The surface that this nanobody covered was a patchwork of helix ends and adjoining loops, offering aromatic side chains, exposed backbone and several charged groups. It belonged to an MGS-like domain-containing protein from a Candidatus Rokubacteria bacterium. Every structure and binding effect described here came from a prediction model, so each is a presumably reasonable guess and none was measured.

Target sequence: MLDGEEFEHHRWRVGVLAHVGRRRDLVEFLRGNRARVAGWSLVATEETAAVLRAEAGLKTAAVLPDAGPEDRQLRERLVAGEIDALIVLLAPPLRPGGGPDVMPLLHAADIHNIPVATNLATAYCLVMGLAPTDAAACARG

Starting nanobody: QVQLVESGGGLVQAEGSLRLSCLVSGDVSGVFWMGWYRQAPGKQREFVARIESDGSTLYADSVRGRFTISKDNSKKTLYLQMGSLQPEDTAVYYCRLFSSGPYWGQGTQVTVSS

Predicted complex (target, then binder):
Amino acid sequence: MLDGEEFEHHRWRVGVLAHVGRRRDLVEFLRGNRARVAGWSLVATEETAAVLRAEAGLKTAAVLPDAGPEDRQLRERLVAGEIDALIVLLAPPLRPGGGPDVMPLLHAADIHNIPVATNLATAYCLVMGLAPTDAAACARG
Amino acid sequence: QVQLVESGGGLVQAEGSLRLSCLVSGDVSGVFWMGWYRQAPGKQREFVARIESDGSTLYADSVRGRFTISKDNSKKTLYLQMGSLQPEDTAVYYCRLFSSGPYWGQGTQVTVSS
């Protein structure tokens, strides 16, 4: 019996990040897709996790500690193989040519070939494309 | 239904070599890439190597030049040839398959003594 840290290697580990103005969009989206996303292991800040529990009935598998910027923490987990997909909802830009300040996170996802949704249309594509997994069958390995 | 089983780990002296294998069983479609990760006691899991469906590869800086990832599609097996092993390579090594599902193996222990 291996002694060590086991991933939930049969669940999609999906990091979610939303600006305050976008948190409601994220919660409504996940609630509306609950049947397909209930089996995901969501990775989020405590604040976002609390709202997801209260308003969408979803439990997060990992809560990002209060140990630095949320986007940096997600990037570190992604590079370590602990993130399978990202949903990153940012406030609409109010300035011409302004980019999201999460560019290092998006770049890491590109380098590590991890799917990313930066809007709800793409997030629907992720929900439809990520097959449900059977953690019990895979764990018997 | 899909399972990944690592083998080939063990105890080896510094500067030695090991070859890890990861056997994929079950019906898997849409394989985008496969890779190896490792986790030393008390440390975060880290990326080791990746091989794309077209055969292109990527390595962590800490292993480039010493490790080689490869695959044999007819045997449904991913390999990691590890050379010039050092005590810092001691870890549990995990196989990862990124396809229509998120698949990981249970891990195989590699211990490098000085």
């Amino acid at each position: 019996m291996l002694d060590g840290e086991e991933f939930e290697h049969h669940r999609w580990r999906v990091g979610v990040l939303a600006h305050v103005g976008r948190r409601r969009d994220l919660v409504e989206f996940l609630r509306g897709n609950r049947a397909r996303v209930a089996g995901w292991s969501l990775v989020a800040t405590e604040e976002t996790a609390a709202v997801l529990r209260a308003e969408a009935g979803l439990k997060t598998a990992a809560v990002l500690p209060d140990a630095g910027p949320e986007d940096r923490q997600l990037r570190e987990r992604l590079v370590a193989g602990e993130i399978d997909a990202l949903i990153v909802l940012l406030a609409p830009p109010l300035r011409p040519g302004g980019g999201p300040d999460v560019m290092p996170l998006l770049h890491a996802a590109d380098i590590h070939n991890i799917p990313v949704a930066t809007n709800l249309a793409t997030a629907y594509c992720l929900v439809m494309g990520l097959a449900p997994t059977d953690a019990a069958a895979c764990a018997r390995g | 239904q899909v399972q990944l089983v690592e083998s080939g780990g063990g105890l080896v002296q510094a500067e030695g070599s090991l070859r890890l294998s990861c056997l994929v069983s079950g019906d898997v479609s849409g394989v985008f890439w496969m890779g190896w990760y490792r986790q030393a006691p008390g440390k975060q899991r880290e990326f080791v190597a990746r091989i794309e469906s077209d055969g292109s590869t990527l390595y962590a800086d800490s292993v480039r030049g010493r490790f080689t990832i490869s695959k044999d599609n007819s045997k449904k097996t991913l390999y990691l040839q590890m050379g010039s092993l050092q005590p810092e390579d001691t870890a549990v090594y995990y196989c990862r398959l990124f396809s229509s599902g998120p698949y990981w193996g249970q891990g195989t222990q590699v211990t490098v003594s000085s």

Residues are numbered sequentially along each chain, without an antibody numbering scheme. In the starting model, the binder's W33, F47, R50 and E52 met the target's I111 to N113 stretch, while its Y37 lay against A80 and G81. From CDR3, R96 reached the target's G81, I83 and D84, F98 rested on W12, D84 and P115, and P102 covered H10 to W12 and T133. Each mutant was built on, and compared with, the best design so far, called the reference.

L58F changed a CDR2 leucine that only grazed the target's I111. The mutant's predicted affinity increased, and it became the reference. Yet F58 made no lasting contact with the target, and the only new feature was the binder's R96 coming near the target's R13, a pairing of like charges that would hardly help. The contacts did not explain the gain.

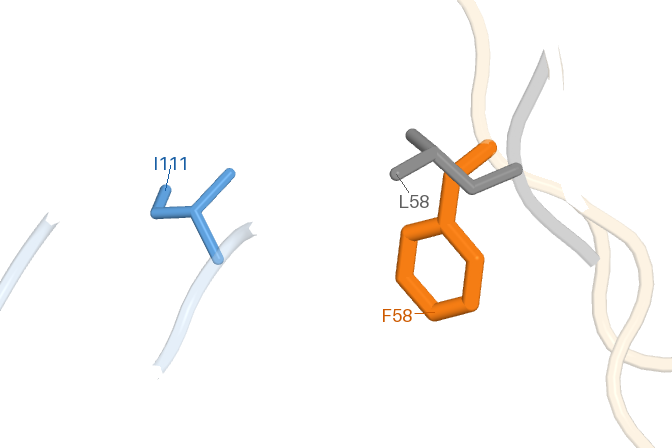
L58F beside the target's I111, with the old side chain in gray, the new one in orange and target residues in blue. Here and below, any dashes link polar atoms that lie close in one sampled model; the text follows the consensus of the predictions, so the two can differ.

S99F+Y103F altered CDR3, where S99 brushed the target's W12 and Y103 leaned on H10. The reference was predicted to remain the better binder by a wide margin. The model could not place the mutant with confidence. A phenyl ring may have been too bulky at 99, or the hydroxyl at 103 may have mattered, but the paired swaps could not be judged separately.

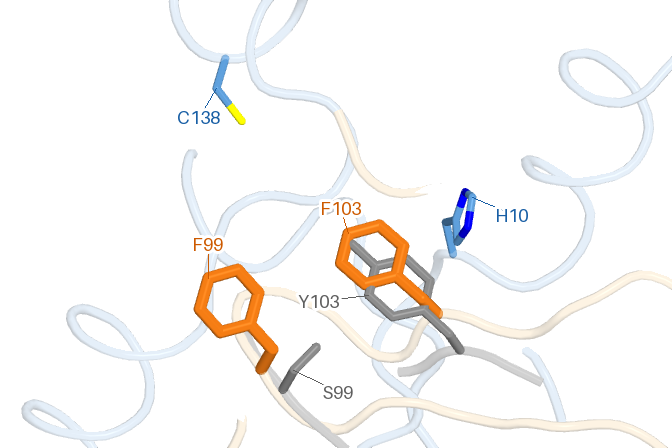
S99F+Y103F, shown with the target's H10 and C138.

F32I+S99A combined a swap in CDR1, where F32 had no persistent target contact, with another at the serine beside the target's W12. This mutant was predicted to outbind the reference and replaced it. I32 now lightly touched the target's N113, A99 still brushed W12, and the binder's R96 was no longer close to R13. Relief of that repulsion or a better fit of the loops might have helped, though neither swap could claim the credit alone.

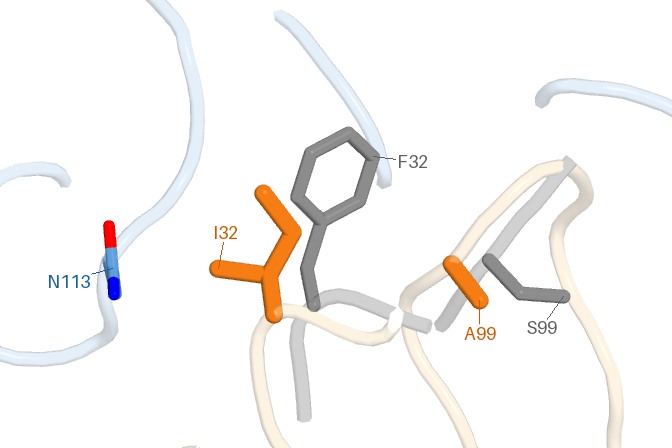
F32I+S99A, shown with the target's N113.

W33Y replaced the CDR1 tryptophan that lay against the target's N113 and hydrogen-bonded to its backbone. Predicted affinity decreased sharply. Y33 kept both interactions, and the binder's P102 and Y103 gained contact with the target's H10, but R96 lost its contact with G81 and its hydrogen bond to the I83 backbone. The smaller ring may have seated the binder differently, showing how a swap can preserve its own contacts while disturbing others.

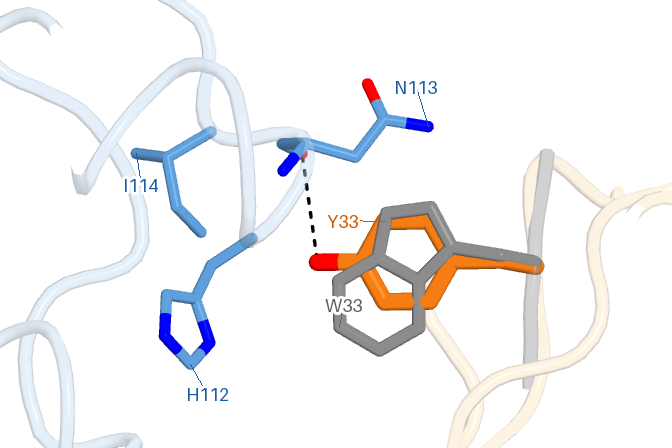
W33Y, shown with the target's H112, N113 and I114.

F98W enlarged a CDR3 ring that by then nestled among the target's W12, D84, I114 and P115. In the prediction, the mutant roughly matched the reference, which stayed in place. W98 kept W12 and P115, reached L130 and hydrogen-bonded to the D84 backbone, while the binder's W104 picked up the target's L2. However, the new ring gave up close packing with D84 and I114, so gains and losses plausibly cancelled.

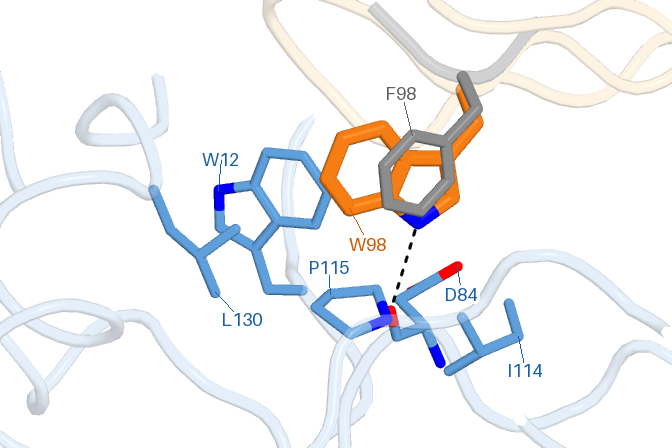
F98W among the target's W12, D84, I114, P115 and L130.

I32D put a carboxylate in place of the CDR1 isoleucine that skimmed the target's N113. The mutant was predicted to underperform the reference badly, and no reliable binding arrangement emerged. So light a contact could hardly account for the loss. Since phenylalanine and isoleucine had both been accommodated, a hydrophobic residue here may have supported the loop that carries W33.

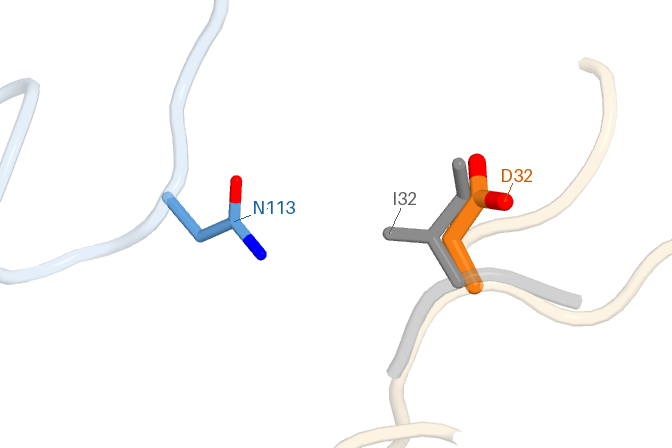
I32D laid onto the earlier design's pose, next to the target's N113.

P102A removed a CDR3 proline that rested on the target's R11, W12 and T133. Computed affinity was about maintained, and the swap was not kept. A102 held on to W12 and met D84 in place of R11 and T133, while the binder's R96 added a hydrogen bond to the G81 backbone. Proline's rigid ring thus seemed dispensable, with another small nonpolar residue serving about as well.

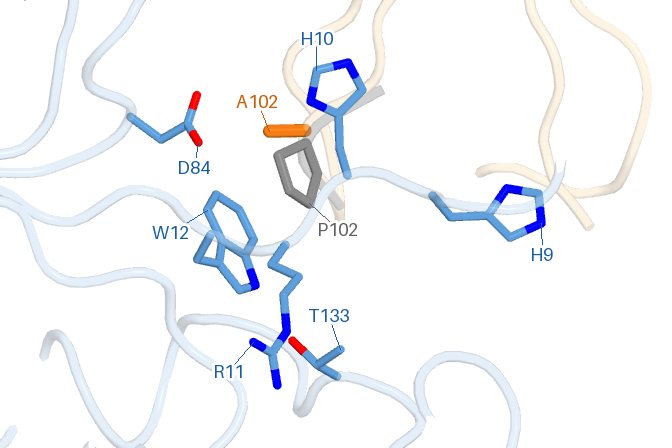
P102A, shown with the target's H9, H10, R11, W12, D84 and T133.

F98K exchanged the ring between the target's W12, D84, I114 and P115 for a flexible, positive side chain. The prediction left the reference far ahead as a binder, and the mutant's position on the target was uncertain. Although D84 might look like a partner for lysine, it already paired with the binder's R96. Lysine probably lacked the broad face suited to this largely nonpolar site, and it brought a second positive charge near R96.

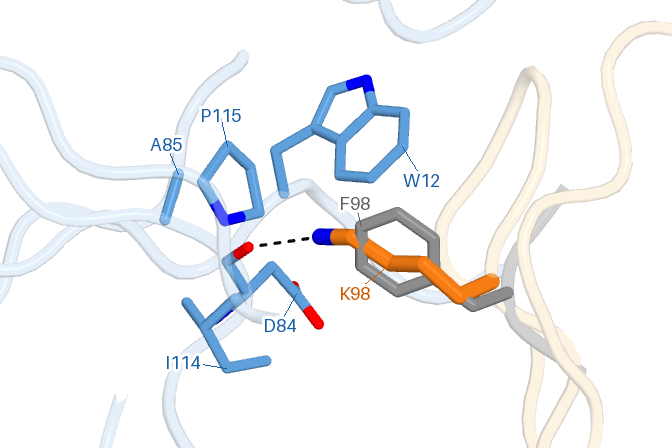
F98K among the target's W12, D84, A85, I114 and P115.

W33E substituted an acid for the tryptophan that covered the target's N113 and bonded to its backbone. The mutant was expected to bind far more weakly than the reference, and the model found no convincing placement for it. Glutamate offers neither an aromatic face nor a side-chain hydrogen-bond donor. With tyrosine also falling short, the position appeared to need the size and shape of the indole itself.

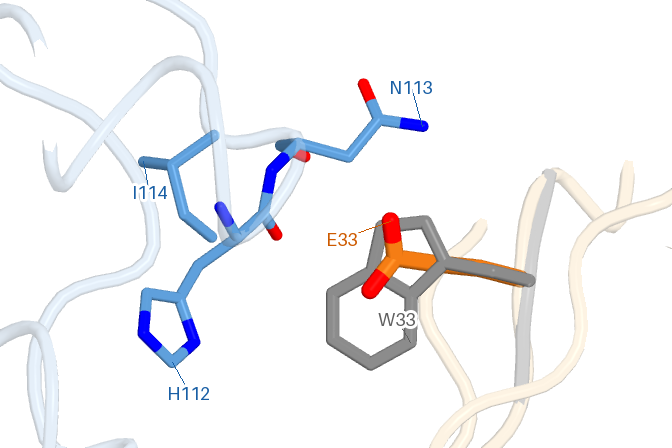
W33E laid onto the earlier design's pose, beside the target's H112, N113 and I114.

E52D shortened the CDR2 side chain that hydrogen-bonded to the target's N113. Predicted affinity stayed about level, so E52 was retained. D52 made only glancing contact with N113, presumably lacking the reach for the bond, while the binder's P102 and Y103 settled against the target's H10. Either the bond was worth little or those contacts compensated for it.

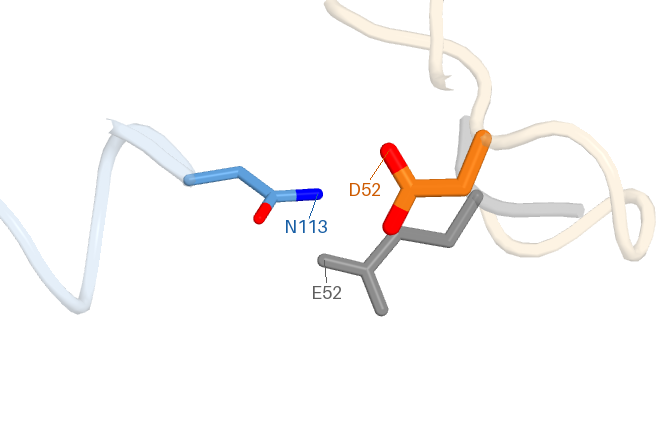
E52D beside the target's N113.

G101L added a side chain to a CDR3 glycine that made faint contact with the target's W12 and T133. The model rated mutant and reference about equal as binders, and the glycine stayed. L101 lay against the target's A131 instead. This edge of the interface seemed to have room for bulk, but little reward for filling it.

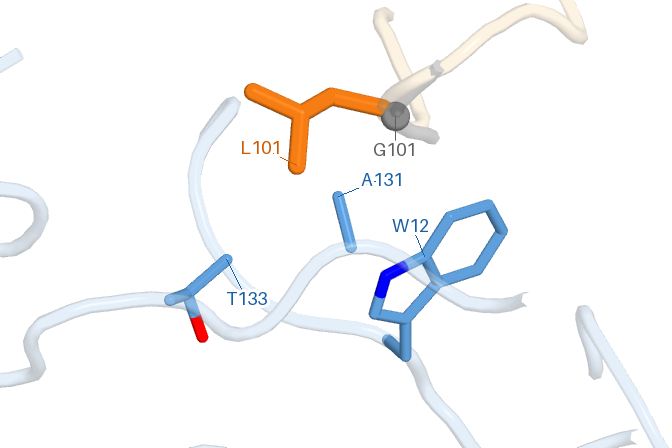
G101L, shown with the target's W12, A131 and T133.

F98Y added a hydroxyl to the ring bordered by the target's W12, D84, I114 and P115. The mutant was predicted to outbind the reference and took its place. Y98 preserved all of that packing and also hydrogen-bonded to the D84 backbone. Tryptophan had reached the same residue's backbone at the cost of some packing, whereas tyrosine apparently supplied the bond without spoiling the fit.

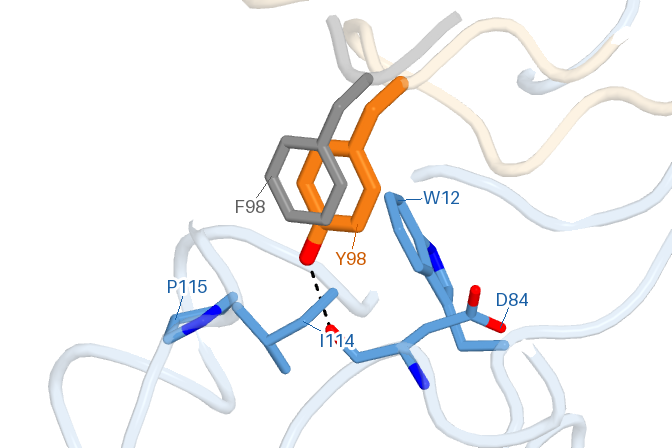
F98Y among the target's W12, D84, I114 and P115.

R96T+Y98L replaced that tyrosine together with the arginine that lay on the target's G81, hydrogen-bonded to the I83 backbone and formed a salt bridge with D84. Modelled affinity fell steeply, and no trustworthy complex was obtained. Threonine lacks arginine's reach and charge, while leucine, though hydrophobic, has neither ring nor hydroxyl. Either loss or both could have been responsible.

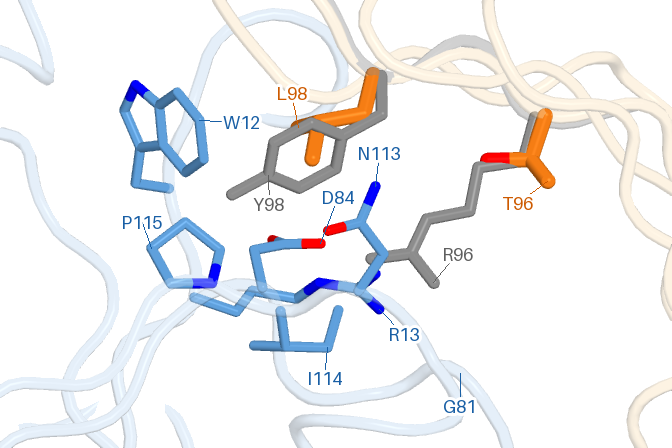
R96T+Y98L, shown with the target's W12, R13, G81, D84, N113, I114 and P115.

R50K+S100Y changed a CDR2 arginine that hydrogen-bonded to the target's I111 backbone and lay against H112, along with a CDR3 serine that grazed W12. The reference was predicted to be much the stronger binder. K50 kept the hydrogen bond but lost H112, Y100 still only grazed W12, and the binder shifted on the target. Arginine's flat guanidinium group may have suited the histidine better, or tyrosine may have crowded the loop; the mutant could not distinguish these possibilities.

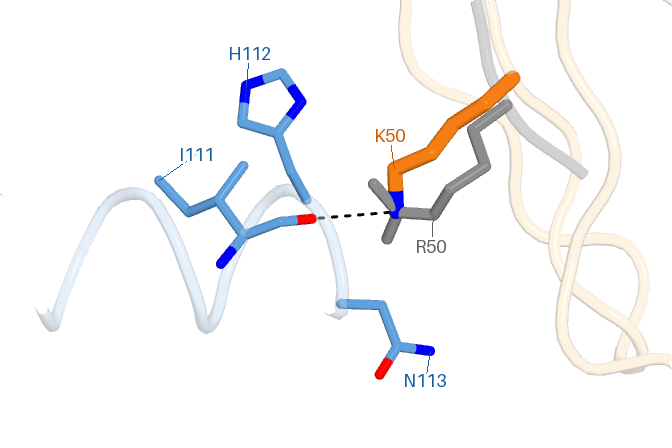
The R50K swap, shown with the target's I111, H112 and N113.

R96G+Y98N removed the arginine's links to the target's G81, I83 and D84 and replaced the tyrosine set among W12, D84, I114 and P115. The mutant was predicted to fall far short of the reference, with no dependable docking position. Glycine cannot form the salt bridge, and asparagine can hydrogen-bond but covers little nonpolar surface. The result again suggested that this pair anchored CDR3, without revealing each residue's share.

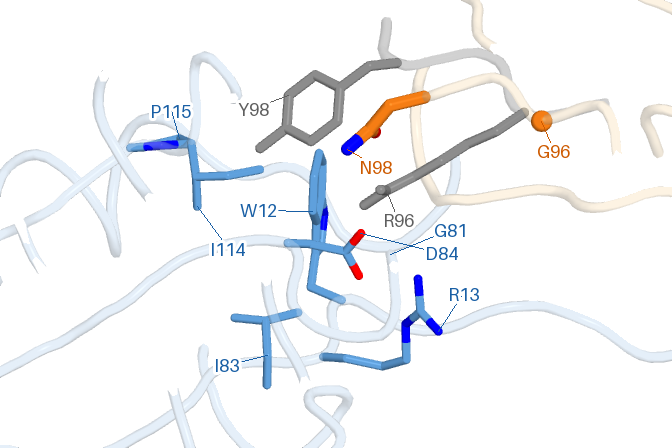
R96G+Y98N, shown with the target's W12, R13, G81, I83, D84, I114 and P115.

The best design overall therefore carried F32I+L58F+F98Y+S99A. It was predicted to bind far better than the starting nanobody, although the model was only moderately sure of its interface.

Final nanobody: QVQLVESGGGLVQAEGSLRLSCLVSGDVSGVIWMGWYRQAPGKQREFVARIESDGSTFYADSVRGRFTISKDNSKKTLYLQMGSLQPEDTAVYYCRLYASGPYWGQGTQVTVSS

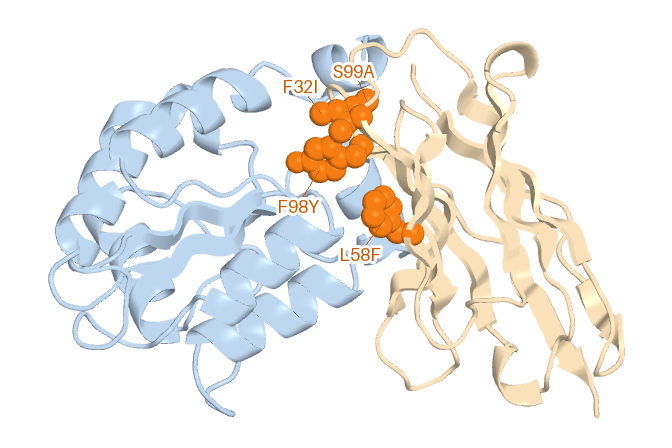
The final complex, with the target in pale blue, the binder in pale orange and the side chains that differ from the start as orange spheres.

Taken together, the predictions favored a binder that gripped two neighboring parts of this target. Around the target's W12, D84, I114 and P115, they favored an aromatic residue at binder position 98, ideally tyrosine, which both packed and bonded to the backbone. Beside it, R96 supplied a long, positive side chain for the target's I83 backbone and D84, though it was only ever swapped together with position 98. Along the target's I111 to N113, they favored tryptophan at 33, a hydrophobic neighbor at 32 and, less certainly, arginine at 50. The framework's Y37, Q44, F47 and W104 added contacts with the target's A80, G81 and H112 but went untested.

At the margins, the favored design had phenylalanine at 58, for unclear reasons, and a small residue at 99, while positions 52, 101 and 102 tolerated the swaps tried. The predictions argued against acids at 32 or 33, a smaller ring at 33, lysine at 98, and giving up the arginine and aromatic ring at 96 and 98 together. They also gave reason for caution with bulky rings at 99 or 100, although those were tried only alongside other swaps.